The target is UDP-N-acetylglucosamine kinase, a bacterial protein, and the chain shown may be just one domain of it.

Target sequence: MDREIIRKVVIIINGHGGTGKDTLCGFAGKNYRTVNVSSAEPIKEIARRYGGWQGEKDEKSRKFLADLKQLFAAYNDLPLRYLVEEYRKFSESGAEILFVHIREGEEIDKFKRQVELPCVTLLVRRNRVRQQWGNASDDNVENYDYDYCYDNDKELSEAEEDFRHFLAGIMKGAYGV

Its site lies along the N-terminal strand and the neighboring loops and helices. An exposed strand offers backbone hydrogen bonds to a partner, and here it is lined with both charged and hydrophobic side chains. The binder is a 63-residue minibinder.

Starting binder sequence: MIQIRLYRDGRLVETFDLAISRDGRRYRLFNRRTGRFEGPFDADQLAARLHADRDALLAALAA

This is the structural model for those sequences.
Amino acid sequence: MDREIIRKVVIIINGHGGTGKDTLCGFAGKNYRTVNVSSAEPIKEIARRYGGWQGEKDEKSRKFLADLKQLFAAYNDLPLRYLVEEYRKFSESGAEILFVHIREGEEIDKFKRQVELPCVTLLVRRNRVRQQWGNASDDNVENYDYDYCYDNDKELSEAEEDFRHFLAGIMKGAYGV
Amino acid sequence: MIQIRLYRDGRLVETFDLAISRDGRRYRLFNRRTGRFEGPFDADQLAARLHADRDALLAALAA
């Protein structure tokens, strides 16, 4: 009989477009078993399947998806319900970190209330992007009291190890080590 | 909560959520297969339930 002991953490991660958020999650995947989910996934599936969206990322399409997400959130909380189901799957899996990509502070709070595992919020920043942020869908990303903030300003050759050390600190803090 | 997975011949047979008391002396398991709570256990009872050596188990839980 073999045993595996897993210390699981939920990390709600946010940041403006271009901050390298997805690259950092990829670095984490080299040292931890990770899962990534986004509150936008069911919205994108509906838009793709029934709305004629083919993956375009132009301004018109981004606004369409954002508006559609708000309509479903108001109607039946579809983005939250999706994240809760993905959290349930994570809880039963052998994965160590669930990265939950949420842009809206209200949705962060609503999801946090459903999570029993250790859960932290992380803002990813990059000085170049902060100086140029004008994406309307991202305007309120920094208007939230995050548990952690990571400045992704180092060169790629240094960033992986720097984030690994930072992430190890989060994991220790979640379990009091 | 800490998750504990039991394997027999590489096959997952049980998944537990482990809760440890503040003083570190009492253990409770939620069995995700059955939906039932098990315990409370002391360290010897927990080790028996998990088919583990007591000292090795406690060392792994302390890490």
């Amino acid at each position: 009989m073999d045993r595996e002991i897993i210390r699981k953490v939920v990390i709600i991660i946010n940041g403006h477009g271009g901050t390298g958020k997805d690259t950092l999650c990829g670095f984490a995947g080299k040292n931890y078993r990770t899962v990534n989910v986004s509150s936008a996934e069911p919205i994108k599936e509906i838009a793709r399947r029934y709305g004629g969206w083919q993956g375009e990322k132009d301004e018109k399409s981004r606004k369409f998806l954002a508006d559609l997400k708000q309509l479903f959130a108001a109607y039946n909380d579809l983005p939250l319900r999706y994240l809760v189901e993905e959290y349930r799957k994570f809880s039963e899996s052998g994965a160590e970190i669930l990265f939950v990509h949420i842009r809206e502070g209200e949705e962060i709070d609503k999801f946090k209330r459903q999570v029993e595992l250790p859960c932290v919020t992380l803002l990813v920043r990059r000085n170049r992007v902060r100086q140029q942020w004008g994406n309307a869908s991202d305007d309120n990303v920094e208007n939230y009291d995050y548990d952690y903030c990571y400045d992704n300003d180092k060169e790629l050759s240094e960033a992986e190890e720097d984030f690994r050390h930072f992430l190890a600190g989060i994991m220790k803090g979640a379990y009091g080590v | 909560m800490i998750q504990i997975r039991l394997y027999r011949d590489g096959r997952l047979v049980e998944t537990f959520d482990l809760a440890i008391s503040r003083d570190g002396r009492r253990y409770r398991l939620f069995n995700r297969r059955t939906g039932r709570f098990e315990g409370p256990f002391d360290a010897d009872q927990l080790a028996a339930r998990l088919h583990a050596d007591r000292d090795a188990l406690l060392a792994a839980l302390a890490a």

All structures and binding outcomes described here come from computation, not measurement. In the starting model, binder residues Q3, R5 and Y7 in the first strand pair backbone to backbone with target I6, E4 and D2, while the binder's C-terminal helix reaches target I5 and R7. Each mutant is made from the running best and compared with it.

The first mutant combines R8P and A63K. Binder R8 rests against target M1, and the terminal A63 only grazes target R7 and V177. The predicted effect is strongly negative, and no reliable binding arrangement emerges. Proline lacks a backbone NH and suits strands poorly, while lysine brings positive charge toward target R7, so either could be responsible.

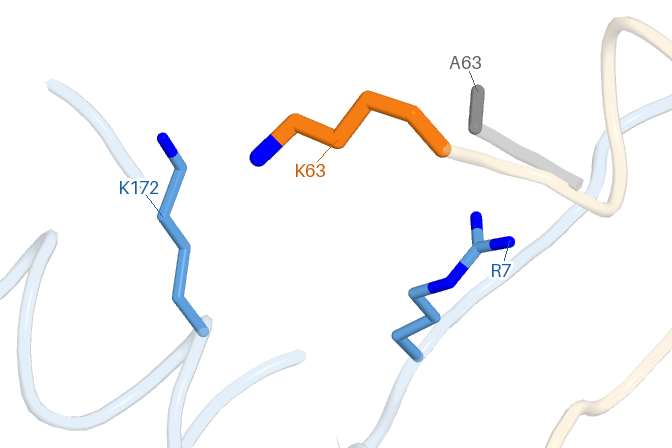
A63K near target R7 and K172, with the old side chain in gray, the new one in orange and target residues in blue. These views use one predicted model apiece and draw its polar contacts as dashes; some don't hold up in repeat predictions, and the text doesn't count them.

The next mutant carries I2F, Q3M, R32S and A60Y. Binder I2 lies against target R7 and Y175; Q3 pairs with target I6, contacts K8 and hydrogen-bonds to the S91 backbone. Binder R32 touches target S91 and E92, and the A60 backbone bonds to target R7. Predicted affinity is far lower, with the binder's position left uncertain. Added aromatic bulk or the loss of glutamine's polar tip may contribute, but the changes cannot be separated.

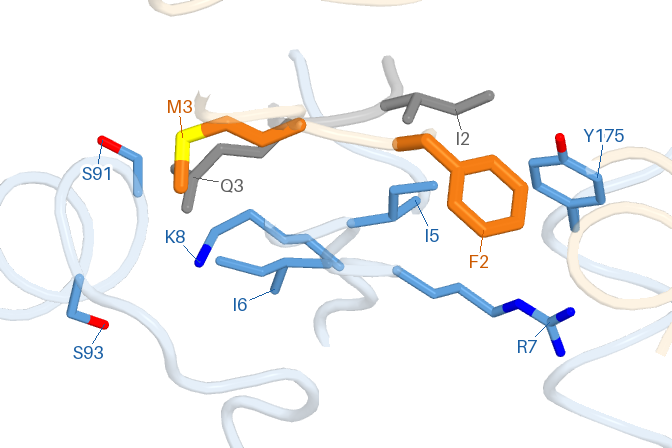
Q3M and I2F among target I6, R7, K8, S91 and Y175.

Q3R alone replaces the binder glutamine that sits between target I6, K8 and S91. It is computed to be highly unfavorable, and the model finds no dependable placement. In this setting, a longer, positive side chain may be repelled by target K8 and unable to reproduce the bond to S91.

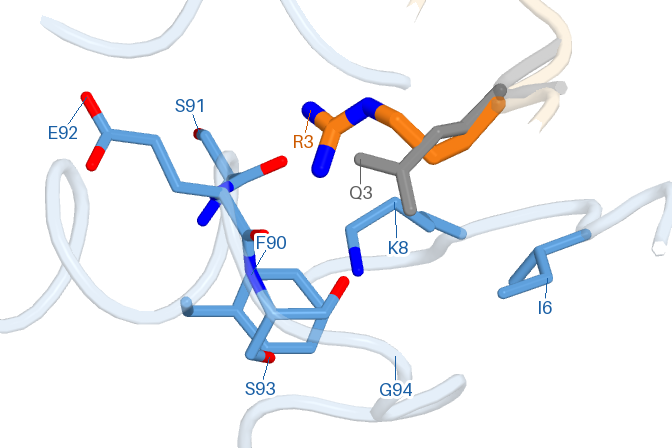
Q3R overlaid on the earlier pose, near target I6, K8 and S91.

A60E alters a position in the binder's second helix that engages target R7 only through its backbone. The modelled interface improves, and this mutant becomes the running best. The glutamate forms a salt bridge with target R3 and lies against I5, while binder L6 gains contact with target M1. Binder L50, H51 and A52 lose their contacts with target R3, so pairing that arginine with an acid appears to be worth more than its former surroundings.

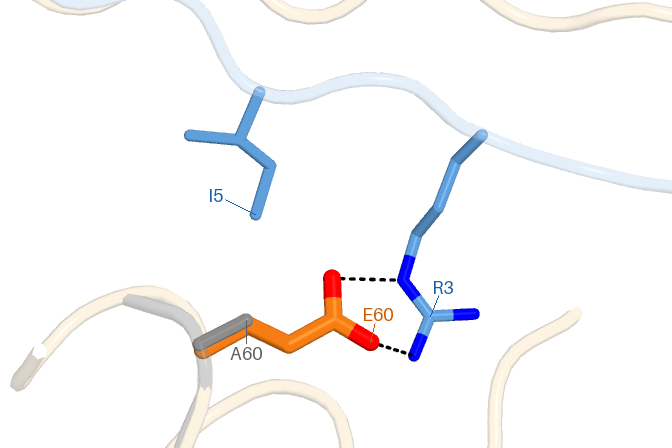
A60E beside target R3 and I5.

Q3R, T15D, R32L and F37R are then made together. Binder Q3 still pairs with target I6, touches K8 and bonds to the S91 and S93 backbones. Binder R32 brushes target S91 and E92, while T15 and F37 have no lasting contact. Predicted affinity is much higher, and all four changes are carried forward.

Binder R3 keeps the backbone pairing and now forms a salt bridge with target E96, although it also lies near the positive R33. The binder shifts: its D17 forms a salt bridge with target R33, close to the like-charged E96, its R5 bonds to the target N31 backbone, and its contacts with Y175 disappear. Binder L32 skims target R33, and D15 and R37 remain out of steady contact. Complementary charge pairs plausibly anchor this pose, but no single change can take the credit. Q3R, so unfavorable alone in the starting design, evidently depends on its context.

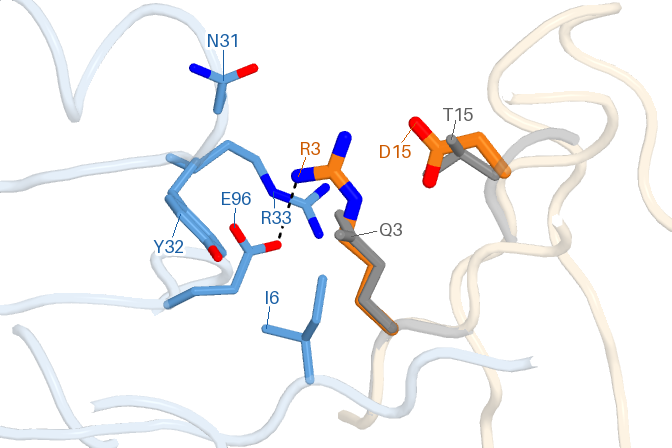
Q3R and T15D with target I6, R33 and E96, the old binder superimposed on the new pose.

R22P places proline in a binder loop that has no sustained contact with the target. The predicted effect is neutral, and the change is not kept. The proline also stays clear of the target, and the loop presumably accommodates its restricted backbone.

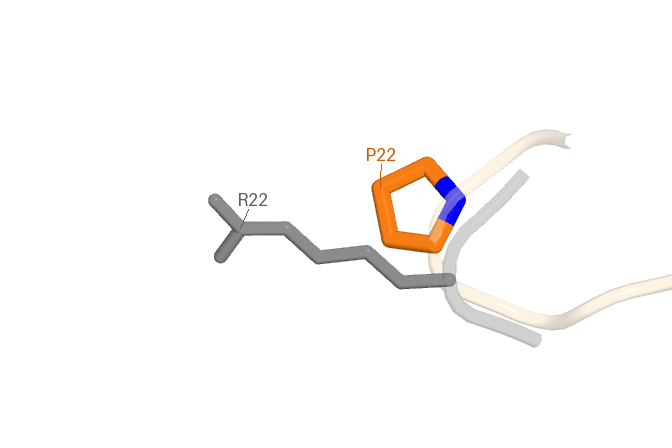
R22P, with no target residue close enough to be drawn.

R5K and E60D each shorten a side chain while preserving its charge. Binder R5 pairs with target E4, lies against I6 and bonds to the N31 backbone. Binder E60 forms the salt bridge with target R3, touches I5 and bonds through its backbone to R7. The pair is predicted to stabilize the complex and joins the running best. Both new residues retain these contacts, and the backbone of binder A56 gains a hydrogen bond to target R3. The shorter side chains may allow a closer fit, though their separate contributions are unknown.

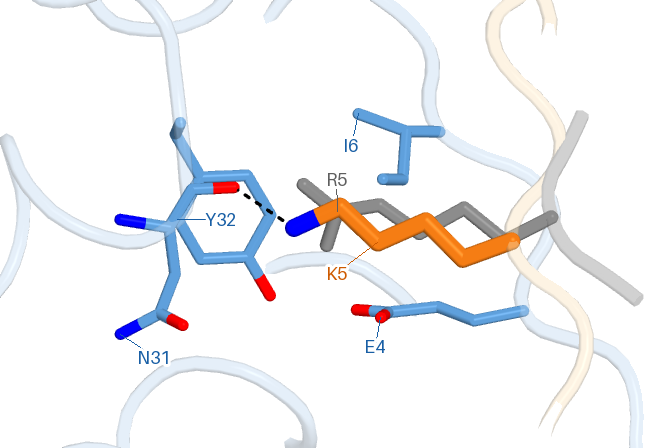
R5K near target E4, I6, N31 and Y32.

R8E and H51R change binder residues that both lie against target M1. The modelled interface deteriorates sharply, leaving no well-defined complex. Both changes alter the charge around the methionine and may disturb the surface on which it rests.

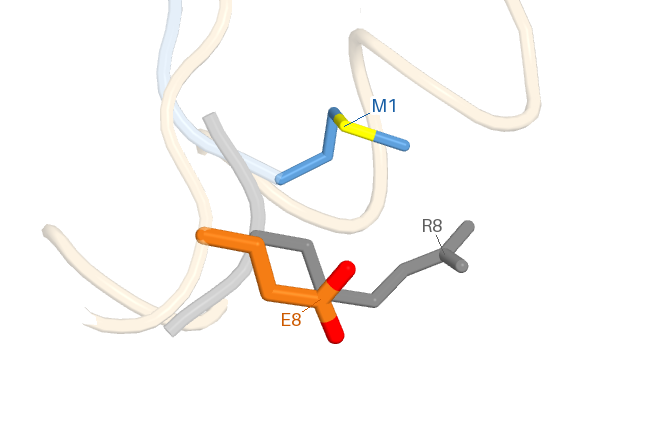
R8E overlaid on the earlier pose, beside target M1.

Another mutant joins Y7D with H51F. Binder Y7 pairs with the target D2 backbone and hydrogen-bonds to E4, while H51 touches target M1. This is computed to be very unfavorable, and the binding geometry becomes uncertain. Aspartate is a poor strand former and would sit near the acidic D2 and E4, a plausible cause, although H51F may also contribute.

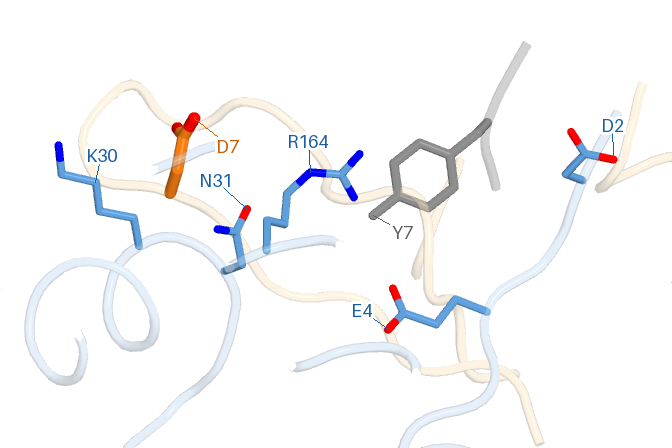
Y7D overlaid on the earlier pose, near target D2, E4 and R164.

K5Y and R8Y put aromatic rings on the binder's first strand, where K5 meets target E4, I6 and N31, and R8 meets target M1. Predicted affinity is far lower, and no placement is trustworthy. Tyrosine generally suits strands, so the difficulty may lie in its bulk or in the loss of positive charge facing an acidic stretch of the target.

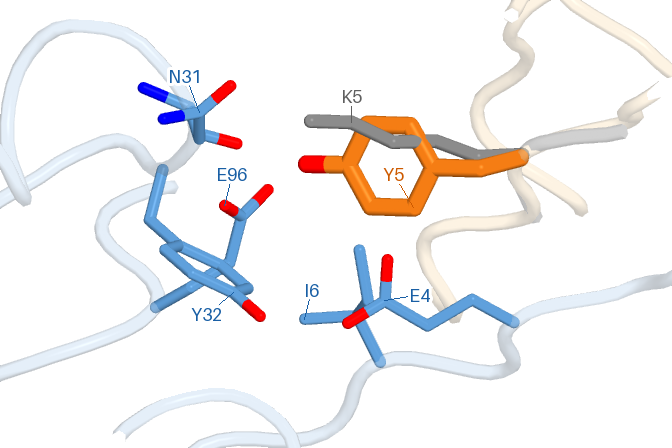
K5Y overlaid on the earlier pose, among target E4, I6 and N31.

I4F, L6E, R8K and A62G come as a set. Binder I4 lightly touches target E4 and I5, L6 lies against target M1 and R3, R8 contacts target M1, and A62 grazes target R7. The set is predicted to destabilize the complex severely, and the model cannot settle on a pose. L6E puts a charge where leucine supported the methionine, while I4F and A62G could disturb the binder's own fold. The conservative R8K cannot be judged in this company.

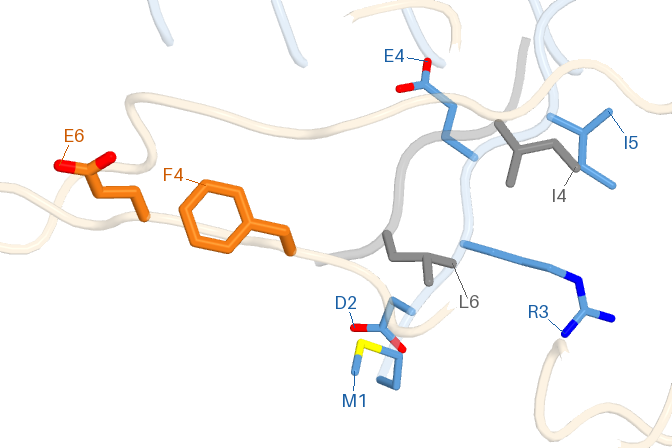
L6E and I4F overlaid on the earlier pose, along target M1 to I5.

K5V is next paired with A56F. Binder K5 bonds to the target N31 backbone besides contacting E4 and I6, and the A56 backbone bonds to target R3. The predicted effect is large and negative, with no convincing arrangement of the two chains. Valine has no side-chain donor to offer N31, and phenylalanine may crowd target R3.

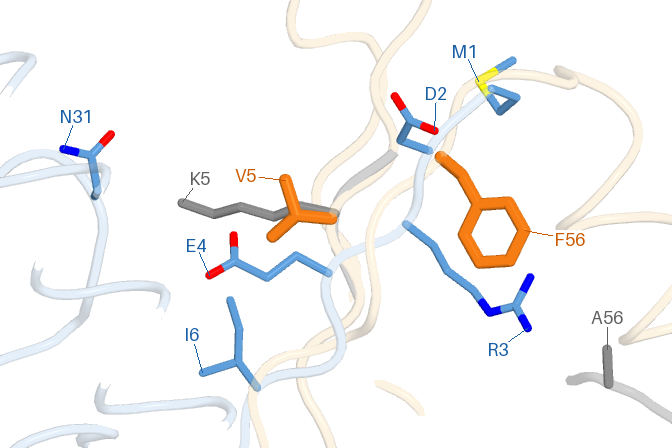
K5V and A56F overlaid on the earlier pose, near target R3, E4, I6 and N31.

L32K changes a binder loop residue that makes only glancing contact with target R33. Predicted affinity is much lower. The model places the lysine close to that arginine, suggesting repulsion between like charges. Removing the original arginine from position 32 may therefore have helped earlier, and even a marginal contact can be sensitive to charge.

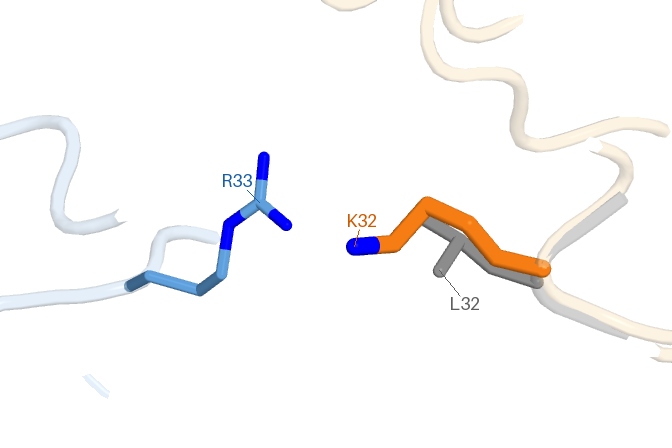
L32K beside target R33.

I2L and L61W both exchange one hydrophobic residue for another. Binder I2 brushes target I5, I6 and R7, while L61 rests on target I5 and bonds through its backbone to R7. The mutant is computed to be strongly unfavorable and has no reliable pose. Tryptophan may be too large for the space beside I5, and leucine favors strands less than isoleucine does.

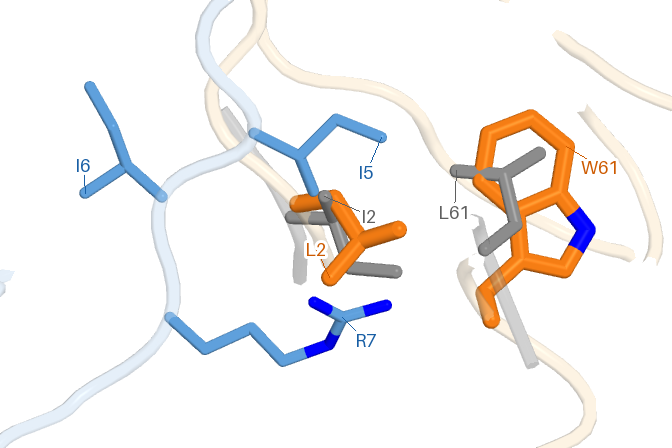
I2L and L61W overlaid on the earlier pose, near target I5, I6 and R7.

D17Y replaces the aspartate in the binder's second strand that forms a salt bridge with target R33 and lies near E96. The modelled interface deteriorates greatly. Tyrosine still hydrogen-bonds to R33 and lies against it, but carries no charge. The salt bridge thus seems to matter more than contact alone, even with the acidic E96 nearby.

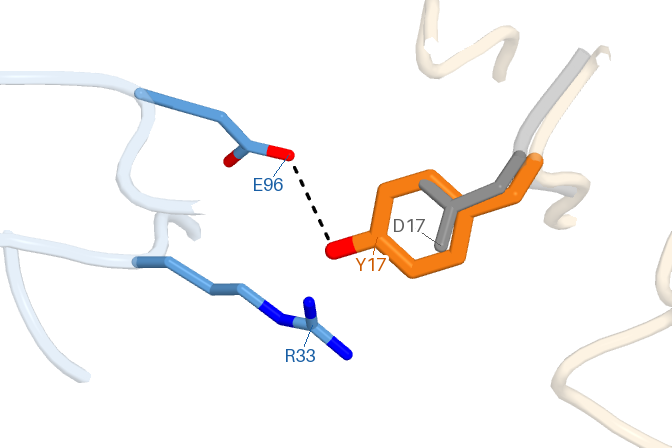
D17Y with target R33 and E96.

L6K, Y7E, L57E and L61I span the binder's first strand and second helix. Binder L6 touches target M1 and R3, Y7 bonds to target D2 and E4, L57 lies against target R3, and L61 contacts target I5 and R7. Together they are predicted to destabilize the complex greatly, leaving its geometry unresolved. Lysine would face target R3 and the glutamate at position 7 would face target acids, while charges replacing leucines may also weaken the binder's fold.

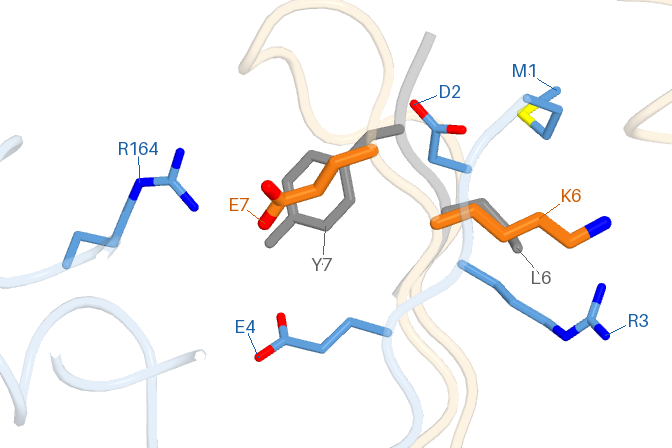
L6K and Y7E overlaid on the earlier pose, near target M1, D2, R3 and E4.

The best design overall is the one reached with R5K and E60D. It differs from the start by Q3R, R5K, T15D, R32L, F37R and A60D, and has a confidently modelled interface and much higher predicted affinity.

Final binder sequence: MIRIKLYRDGRLVEDFDLAISRDGRRYRLFNLRTGRREGPFDADQLAARLHADRDALLADLAA

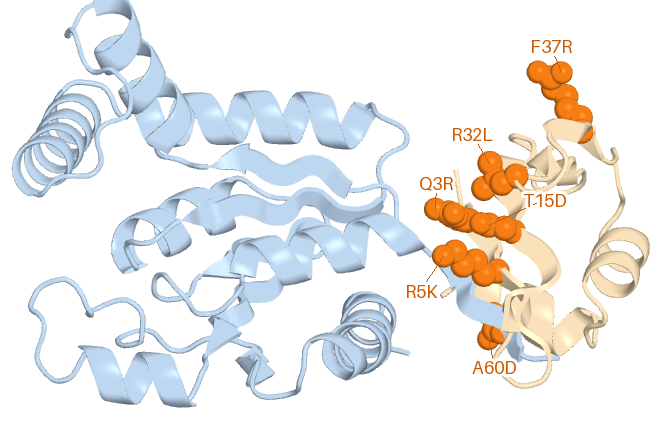
The final complex, with the target in pale blue, the binder in pale orange and side chains that differ from the start as orange spheres.

For this target, the predictions favor a binder strand that pairs through positions 3, 5 and 7 with target I6, E4 and D2, flanked by complementary charges. The clearest side-chain preferences, each supported by a single change, are an acid at binder position 60 for target R3, aspartate at 17 for target R33, and leucine over lysine at 32. Arginine at binder position 3 pairs with target E96, but is favored only alongside other changes.

The favored design also keeps lysine at 5 toward target N31, tyrosine at 7 toward target E4, and leucines at 6, 57 and 61 against target M1, R3 and I5, with binder R8 and H51 also supporting target M1. These preferences are less certain because they rest on combined changes. The predictions disfavor positive charge at position 32 and loss of the acid at 17. More tentatively, they disfavor acids at 7, proline in the pairing strand, charges in place of the contacting leucines, and added aromatic bulk along the interface.